The target is a bacterial nuclease. The site is a largely hydrophobic surface of strands, helices and loops, bordered by lysines.

Target sequence: MQVEEQEQKALVQWLKLKKIFHFAPMNENKQSFTNPKVAMMIENKAKSMGKVKGVSDLIVMLPNKILFIELKRKEKSKAKVSYSQNAFLSKIGQFCYAKPYVCYGAKEAIEVVEKELKNFNQ

Starting binder, 66 residues in three helices: NKLMEALERLYPDPKQLEETVESYTRKIRDMEIIRDTGDKDNAAHDEIIIEAMKQYRDALKAEIAQ

Predicted starting complex, target first:
């Protein structure tokens, strides 16, 4: 299992524990929704999104915004963000309710999600 | 139902849940207009945002209908 996949598993486990709505468009082996019918509908639509190069590993849905998280390994010196990943994140950042993030490790991503949840509750 | 428990934590008022559905419906409509009238080079990225919003809204509507 790649180091990035281990970080994504940890992040997804935390999101499930906190019951935060999310999906992973490029990871077809995972379902994060508790309703099987909804999970199947979202799984089918996520496959069509896979045609766009550089799509984020994880999309986190909050009431007022959408977080697009590119999750990399903890070791920044060994992590690489591809051209297509940067291009996707740059385009997404142009939309006011879409927040792009590159996070190095699950801990950093959790901090980002917690920050955004605090900003919503204010 | 565990999804309902999470929705209650994020949306403590049932009105807020319904307002979120309505807000995303408006955002979806606006983005579809932008996608259809905008630069073709942005269409795929616009579609990703639209799809994410539709999936979330549809999931919220399904939970309300239960």
């Amino acid at each position: 299992m790649q180091v990035e996949e281990q970080e994504q598993k940890a992040l997804v486990q935390w999101l499930k524990l906190k019951k935060i709505f999310h999906f992973a468009p490029m990871n077809e082996n995972k379902q994060s929704f508790t309703n099987p019918k909804v999970a199947m509908m979202i799984e089918n639509k996520a496959k069509s999104m896979g045609k766009v190069k550089g799509v984020s590993d994880l999309i986190v849905m909050l009431p007022n915004k959408i977080l697009f998280i590119e999750l990399k390994r903890k070791e920044k010196s060994k992590a690489k963000v591809s051209y297509s990943q940067n291009a996707f994140l740059s385009k997404i950042g142009q939309f006011c309710y879409a927040k792009p993030y590159v996070c190095y490790g699950a801990k950093e991503a959790i901090e980002v999600v917690e920050k955004e949840l605090k900003n919503f509750n204010q | 139902n565990k999804l309902m428990e999470a929705l209650e934590r994020l949306y403590p008022d049932p009105k807020q849940l319904e307002e979120t559905v309505e807000s995303y419906t408006r955002k979806i409509r606006d983005m579809e207009i932008i996608r259809d009238t905008g630069d073709k080079d942005n269409a795929a990225h616009d579609e990703i945002i639209i799809e994410a919003m539709k999936q979330y809204r549809d999931a919220l509507k399904a939970e309300i209908a239960q």

Binder helix 3 makes most of the starting interface, lying against target residues that include F21, F23, M49, M61 and F95. Helix 2 meets target P63, I66 and Y97, while helix 1 reaches target K18 and K19. All structures and binding outcomes here are computer predictions, not measurements. Each variant is built from the best design so far, the incumbent, and compared with it.

## Variant 1

Could you say whether R9Q/Y24Q/I48E/Y56W is a favourable change for binding the target?

Prediction: No, unfavourable. In the incumbent, binder R9 and Y24 hydrogen-bond to the target backbone, I48 rests against target M49, V52 and V55, and binder Y56 covers target F21, M61 and L62. The variant cannot be placed reliably. Putting a charged glutamate among hydrophobic side chains is a plausible cost, but any of the four swaps could contribute. The starting design stays.

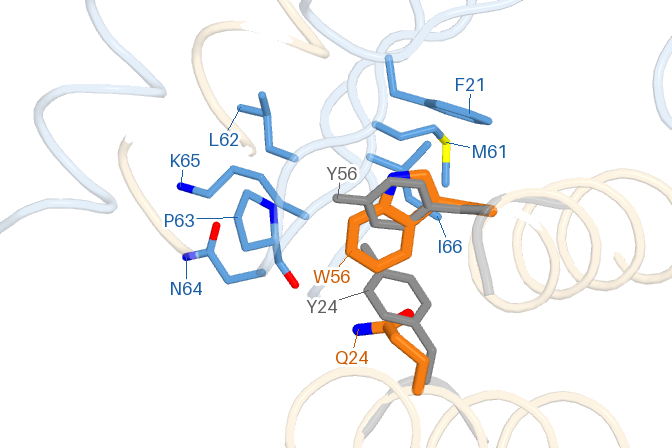
Y24Q/Y56W is laid onto the earlier pose near target F21, M61, L62 and I66, with old side chains gray, new ones orange and target residues blue. Only one of the repeated predictions is pictured each time, with dashes for its possible hydrogen bonds; the text follows the consensus of the predictions, so the two can differ.

## Variant 2

How would you classify binding after I48V: increased, decreased or unchanged?

Prediction: Greatly increased. This helix 3 residue loses one carbon, keeps its contacts with target M49, V52 and V55, and adds target F88. Binder D46 also gains a salt bridge to target K91. Since a smaller side chain reaches more of the target, it may be letting the helix settle more snugly. I48V is carried forward.

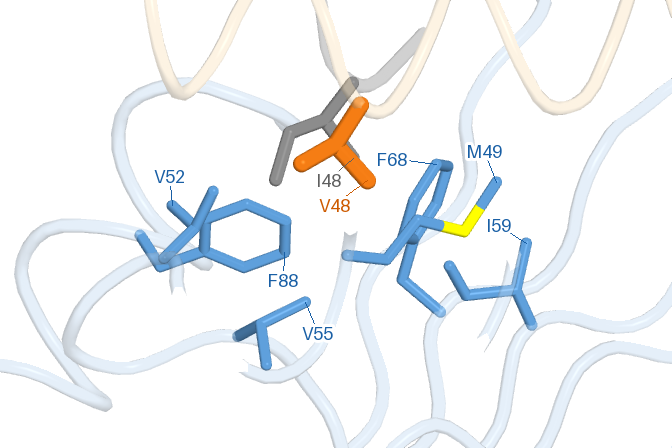
I48V is shown among target M49, V52, V55 and F88.

## Variant 3

Is binding to the target enhanced by K2L?

Prediction: No, sharply diminished. Near the binder's N-terminus, lysine only grazes target T34, whereas leucine lies against target K19. Target K91 trades its salt bridge with binder D46 for a hydrogen bond with binder N42, and binder L10 gains contact with target P63. These mixed changes do not explain so large a loss. The incumbent keeps K2.

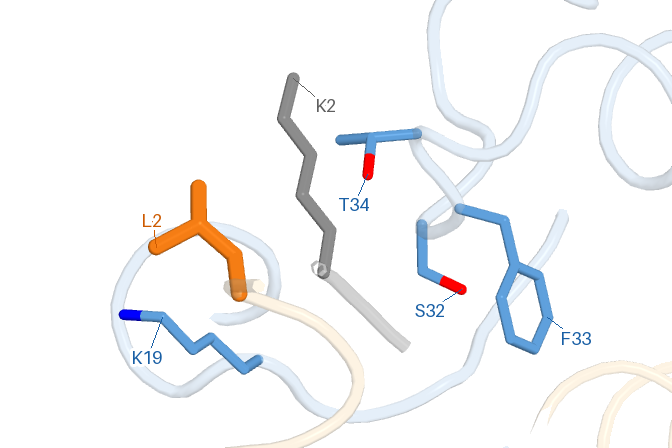
K2L is shown with target K19, F33 and T34.

## Variant 4

Would you call H45Y a favourable swap?

Prediction: Neutral, neither favourable nor harmful. On helix 3, tyrosine keeps histidine's contacts with target F88 and K91 and extends to target V52. Binder N42 also meets target K91, but binder V48 loses target V55. The larger ring appears to fit, with gains and losses perhaps cancelling. The incumbent is unchanged.

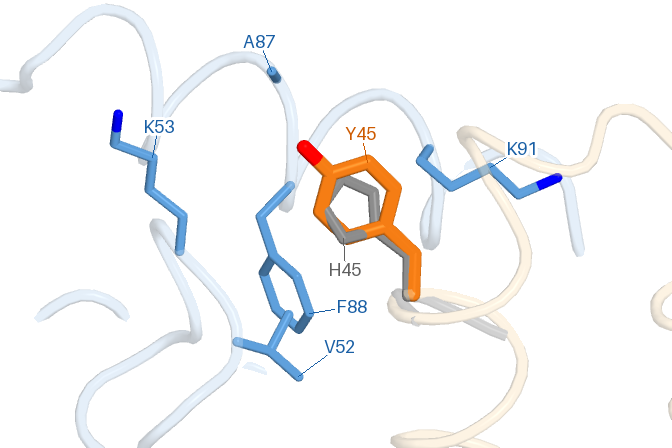
H45Y appears beside target V52, F88 and K91.

## Variant 5

Does K27R leave binding increased, decreased or unchanged?

Prediction: Greatly decreased. The helix 2 lysine lies against target Y97, and with arginine no dependable binding arrangement emerges. The charge is the same, so the broader guanidinium tip may be the difficulty. The swap is dropped.

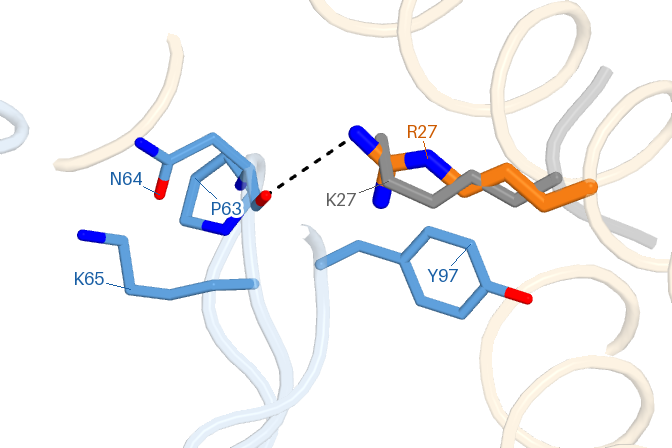
K27R is shown near target N64 and Y97.

## Variant 6

Does K2A/L10I/D46E/A52G enhance binding?

Prediction: No, it is greatly diminished. Binder K2 and L10 only brush the target, but D46 pairs with target K91, and binder A52 sits against target F23 and M61. The variant's contacts are too uncertain to read. Glycine removes a packing methyl group and tends to loosen helices, while glutamate lengthens the salt-bridging arm. Either might matter, though neither is isolated. The incumbent stands.

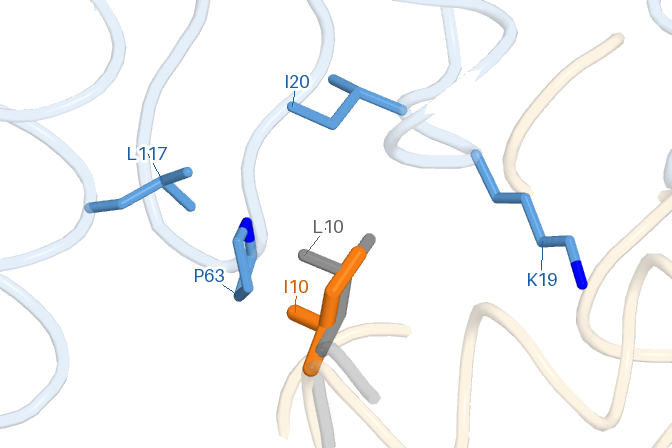
L10I is laid onto the earlier pose near target K19, I20, P63 and L117.

## Variant 7

Is Y24F/A52K/Q55E/A59L a favourable change?

Prediction: No, strongly unfavourable. The incumbent's Y24 hydrogen-bonds to the backbone of target L62 and K65, using a hydroxyl that phenylalanine lacks. Along helix 3, A52, Q55 and A59 face a patch containing target F21 and F23, and the swaps bring both charge and bulk to it. That may be why no convincing complex forms, but the blame cannot be divided. None is kept.

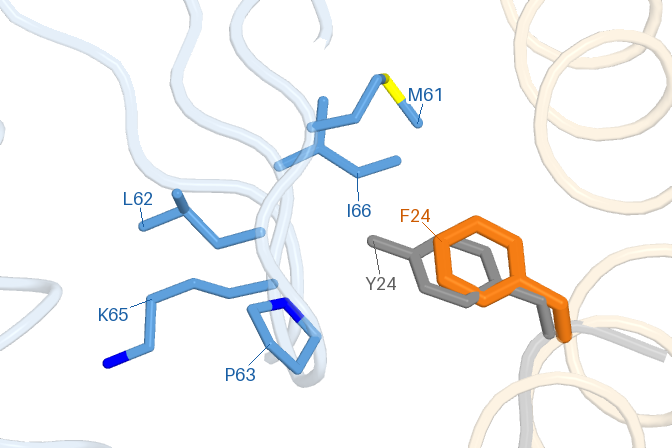
Y24F is laid onto the earlier pose beside target M61, L62, K65 and I66.

## Variant 8

How would you classify the effect of L10F/T20A/A44G/E51S on binding?

Prediction: Decreased. On helix 1, phenylalanine turns a glancing contact into packing against target L62, P63 and L117. The three smaller residues, however, let go: position 20 of target P63, position 44 of target V52, and position 51 of target M49 and its salt-bridge partner, target K45. Binder Y11 gains a hydrogen bond to the target backbone while Y24 loses one. The losses may outweigh whatever the new ring offers, and the incumbent stays.

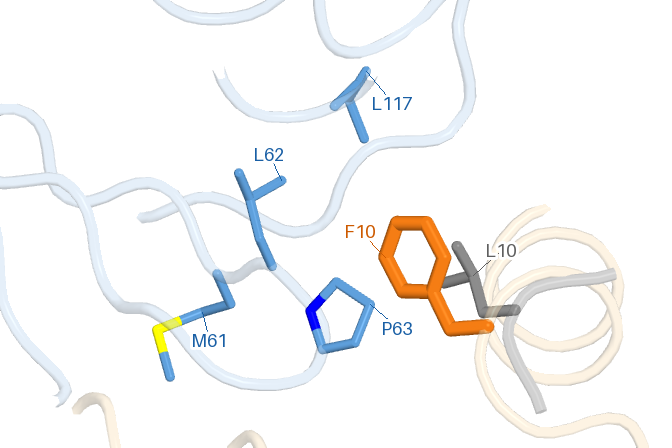
L10F is shown near target L62, P63 and L117, with the old binder laid onto the new pose.

## Variant 9

Is binding enhanced by A52I?

Prediction: No, severely diminished. Alanine's methyl group fits against target F23 and M61, and the isoleucine variant has no trustworthy placement. Both residues are hydrophobic, so this single swap points to size or shape: the middle of helix 3 probably lies too close to the target for a branched side chain. A52 remains.

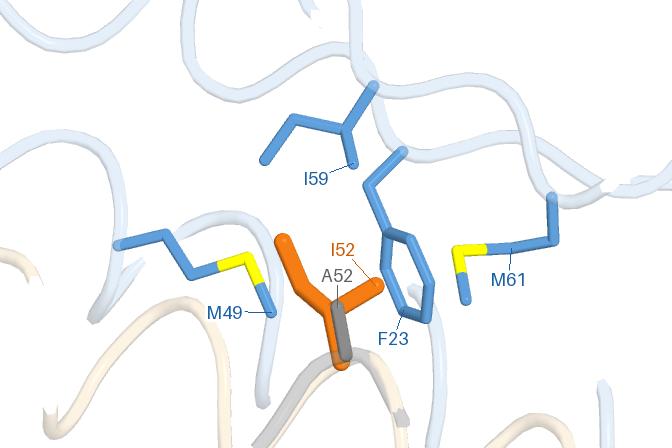
A52I is laid onto the earlier pose among target F23, M49, I59 and M61.

## Variant 10

Could you say whether Q55R favours binding?

Prediction: No, it is strongly unfavourable. The helix 3 glutamine touches target F23 and K45, whereas the arginine variant finds no clear seat. A longer, positively charged side chain could be repelled by that lysine or crowd the site. The swap is discarded.

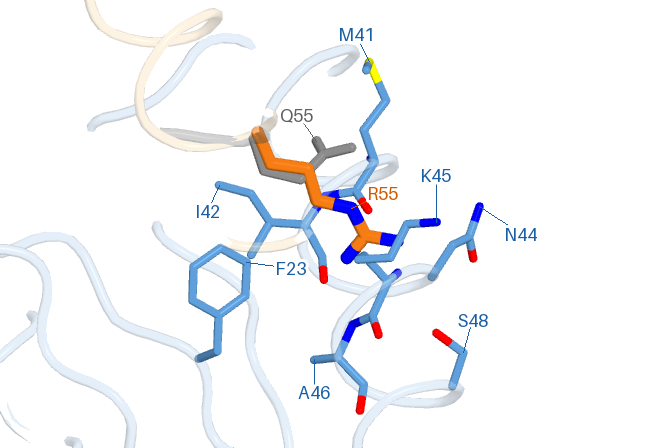
Q55R is laid onto the earlier pose near target F23, I42 and K45.

## Variant 11

With K2L/E5Q/A44T/E51A, is binding increased, decreased or unchanged?

Prediction: Decreased. Binder E5 and E51 form salt bridges with target K19 and K45 respectively, and both disappear. The new L2 and Q5 make no lasting contact, while T44 and A51 merely skim target V52 and M49. Lost charge pairing may contribute, despite new packing elsewhere against target I42 and K91, but K2L is already costly alone. The incumbent holds.

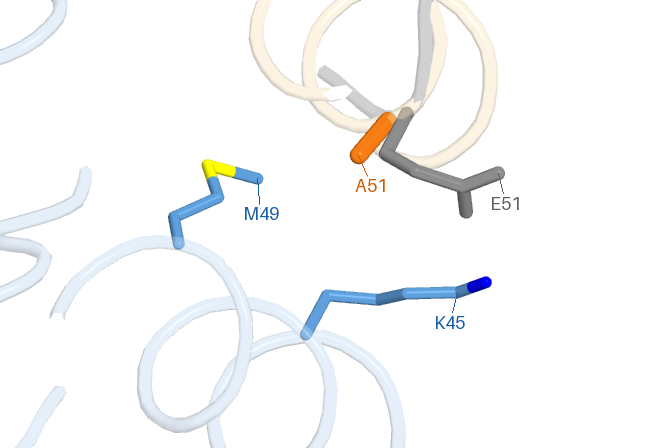
E51A is shown beside target K45 and M49.

## Variant 12

Does K2E/L10G/H45A/V48A enhance binding?

Prediction: No, it is greatly diminished. Binder K2 and L10 make only light contact, but H45 and V48 together cover target M49, V52, V55, F88 and K91. The variant cannot be positioned with confidence. The two alanines probably leave that patch underfilled, and glycine may weaken helix 1, though these effects cannot be separated. Nothing is carried forward.

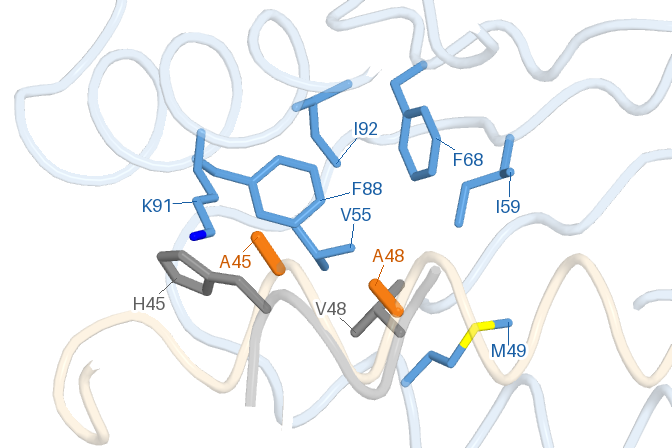
H45A/V48A is shown with target M49, V55, F88 and K91.

## Variant 13

Would you judge Y11F/M31F/Q55Y/A59D favourable?

Prediction: No, strongly unfavourable. In the incumbent, these four positions meet target P63, F95, F23 and F21 respectively, with position 55 also touching target K45. No reliable complex emerges after the swaps. Aspartate against the ring of target F21 is one suspect, since burying a charge is costly, but the aromatic swaps could also fit poorly. The incumbent stays.

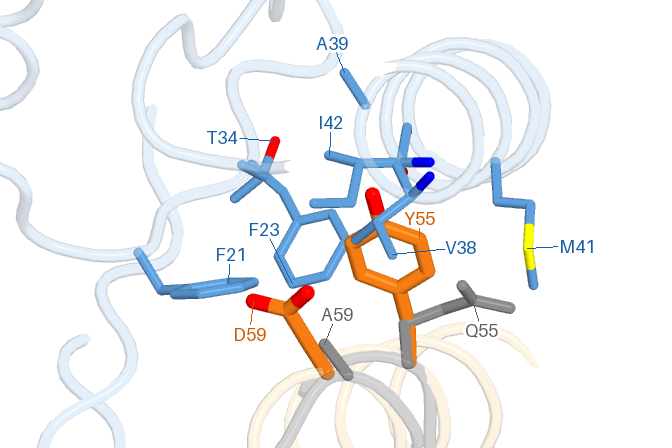
Q55Y/A59D is laid onto the earlier pose near target F21, F23, V38 and I42.

## Variant 14

How would you classify binding after H45Y/M53F/Q55I/A62I?

Prediction: Increased. All four swaps extend the contacts of helix 3. Binder Y45 keeps target F88 and K91, adds V52 and A87, and hydrogen-bonds to the backbone of target K53. Binder F53 reaches beyond target I66 to Y97 and A98. Binder I55 adds target I42 to F23 and K45, and binder I62 meets target K37 and V38 where alanine had no steady partner.

The binder shifts: its Y24 moves from target M61 to P63, its A52 leaves target F23, and its K27 and D39 gain contacts. Broader hydrophobic coverage is a reasonable explanation. H45Y alone is neutral, so the gain probably needs at least one of its companions. All four enter the new incumbent.

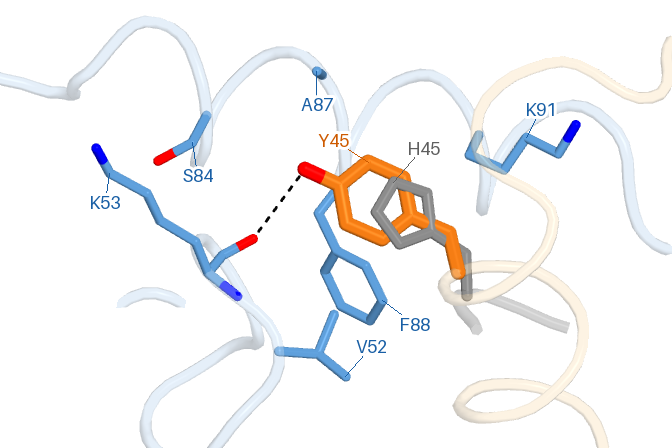
H45Y is shown among target V52, K53, A87, F88 and K91.

## Variant 15

Is binding enhanced by E5D/L10F/T20A/D46L?

Prediction: Yes, enhanced. Where binder L10 touches target P63, F10 also reaches target L62, L117 and F120. Binder L46 gives up the salt bridge to target K91 but stays against target F95. Binder A20 loses target P63, and position 5, previously free, just grazes target K19. The binder shifts again, with Y24 exchanging its earlier hydrogen bonds for one to the backbone of target N64, a residue that binder K27 now bonds to as well.

Filling the hydrophobic patch with F10 is an attractive explanation, yet L10F/T20A also appears in the unsuccessful variant 8, so its value seems to depend on the accompanying residues. All four swaps are carried forward.

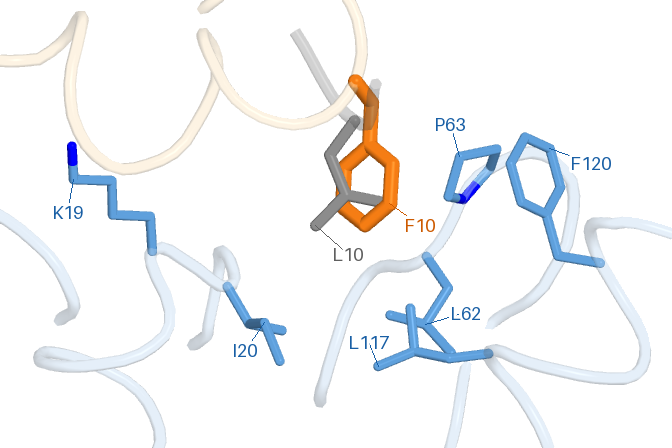
L10F is shown with target L62, P63, L117 and F120.

## Variant 16

Could you say whether E51S is a favourable change?

Prediction: Neutral. Both side chains touch target M49 from helix 3, and binder D58 gains packing against target K45. In this incumbent E51 no longer forms a salt bridge with that lysine, which may explain why its charge is dispensable. The incumbent keeps E51.

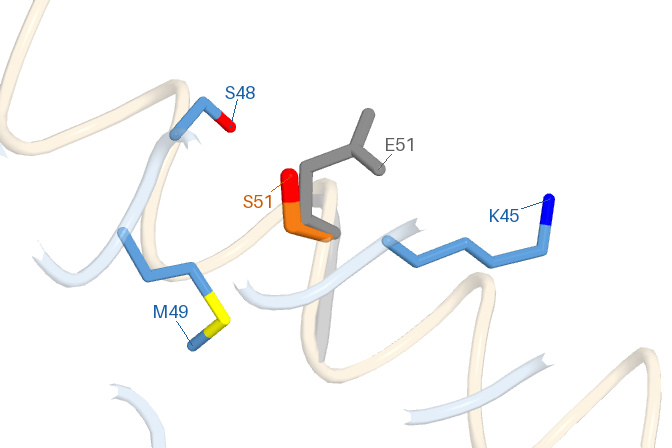
E51S appears beside target K45, S48 and M49.

## Variant 17

Does Y45Q/L46P/A52V/F53S leave binding increased, decreased or unchanged?

Prediction: Greatly decreased. Binder Y45 and L46 cover the region around target F95, while binder A52 and F53 lie against target M61 and I66. The variant has no credible placement. It removes two aromatic rings, puts proline inside helix 3 and enlarges position 52, any of which could be damaging. The incumbent is retained.

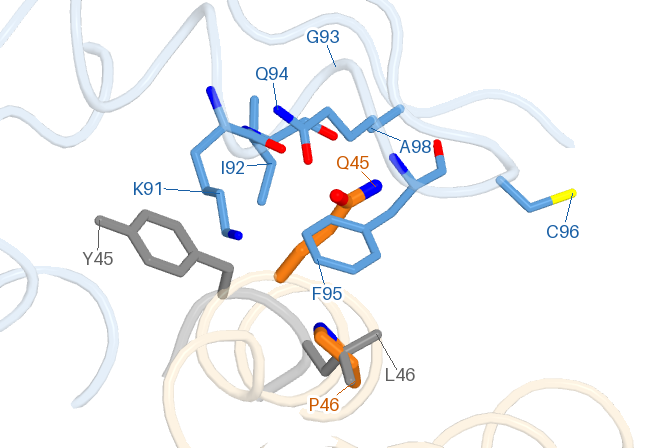
Y45Q/L46P is laid onto the earlier pose near target K91, I92 and F95.

## What does this target want?

The best design is variant 15, predicted to bind far better than the start. It carries E5D/L10F/T20A/H45Y/D46L/I48V/M53F/Q55I/A62I.

Final sequence: NKLMDALERFYPDPKQLEEAVESYTRKIRDMEIIRDTGDKDNAAYLEVIIEAFKIYRDALKIEIAQ

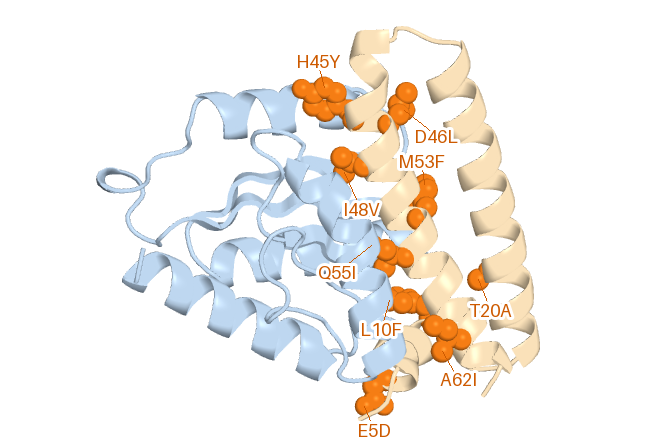
The final complex shows the target in pale blue and the binder in pale orange, with side chains that differ from the start as orange spheres.

The predictions favour a hydrophobic face on binder helix 3 with compact side chains at its centre. Single swaps give the clearest evidence: valine suits position 48, against target M49 and V52, and alanine suits position 52, against target M61, each far better than isoleucine.

Around that centre, they favour larger nonpolar or aromatic residues. Binder Y45, L46 and the unchanged I49 gather around target F95, and binder F53 meets target I66 and Y97. Binder I55, Y56 and the small A59 cover target F21, and binder I62 reaches target V38. From helix 1, F10 covers target L62, P63, L117 and F120. Support for these residues comes from contacts and combined swaps, so their individual worth is uncertain.

At the margins, the modelled complex uses binder R9, Y24, K27 and N42 for hydrogen bonds, and D58 for a salt bridge with target K45. Acids at binder positions 46 and 51 appear dispensable in the final setting. The predictions favour keeping lysine at positions 2 and 27, and avoiding bulk at 52 and arginine at 55. More tentatively, they favour keeping new charges, glycine and proline off the hydrophobic face.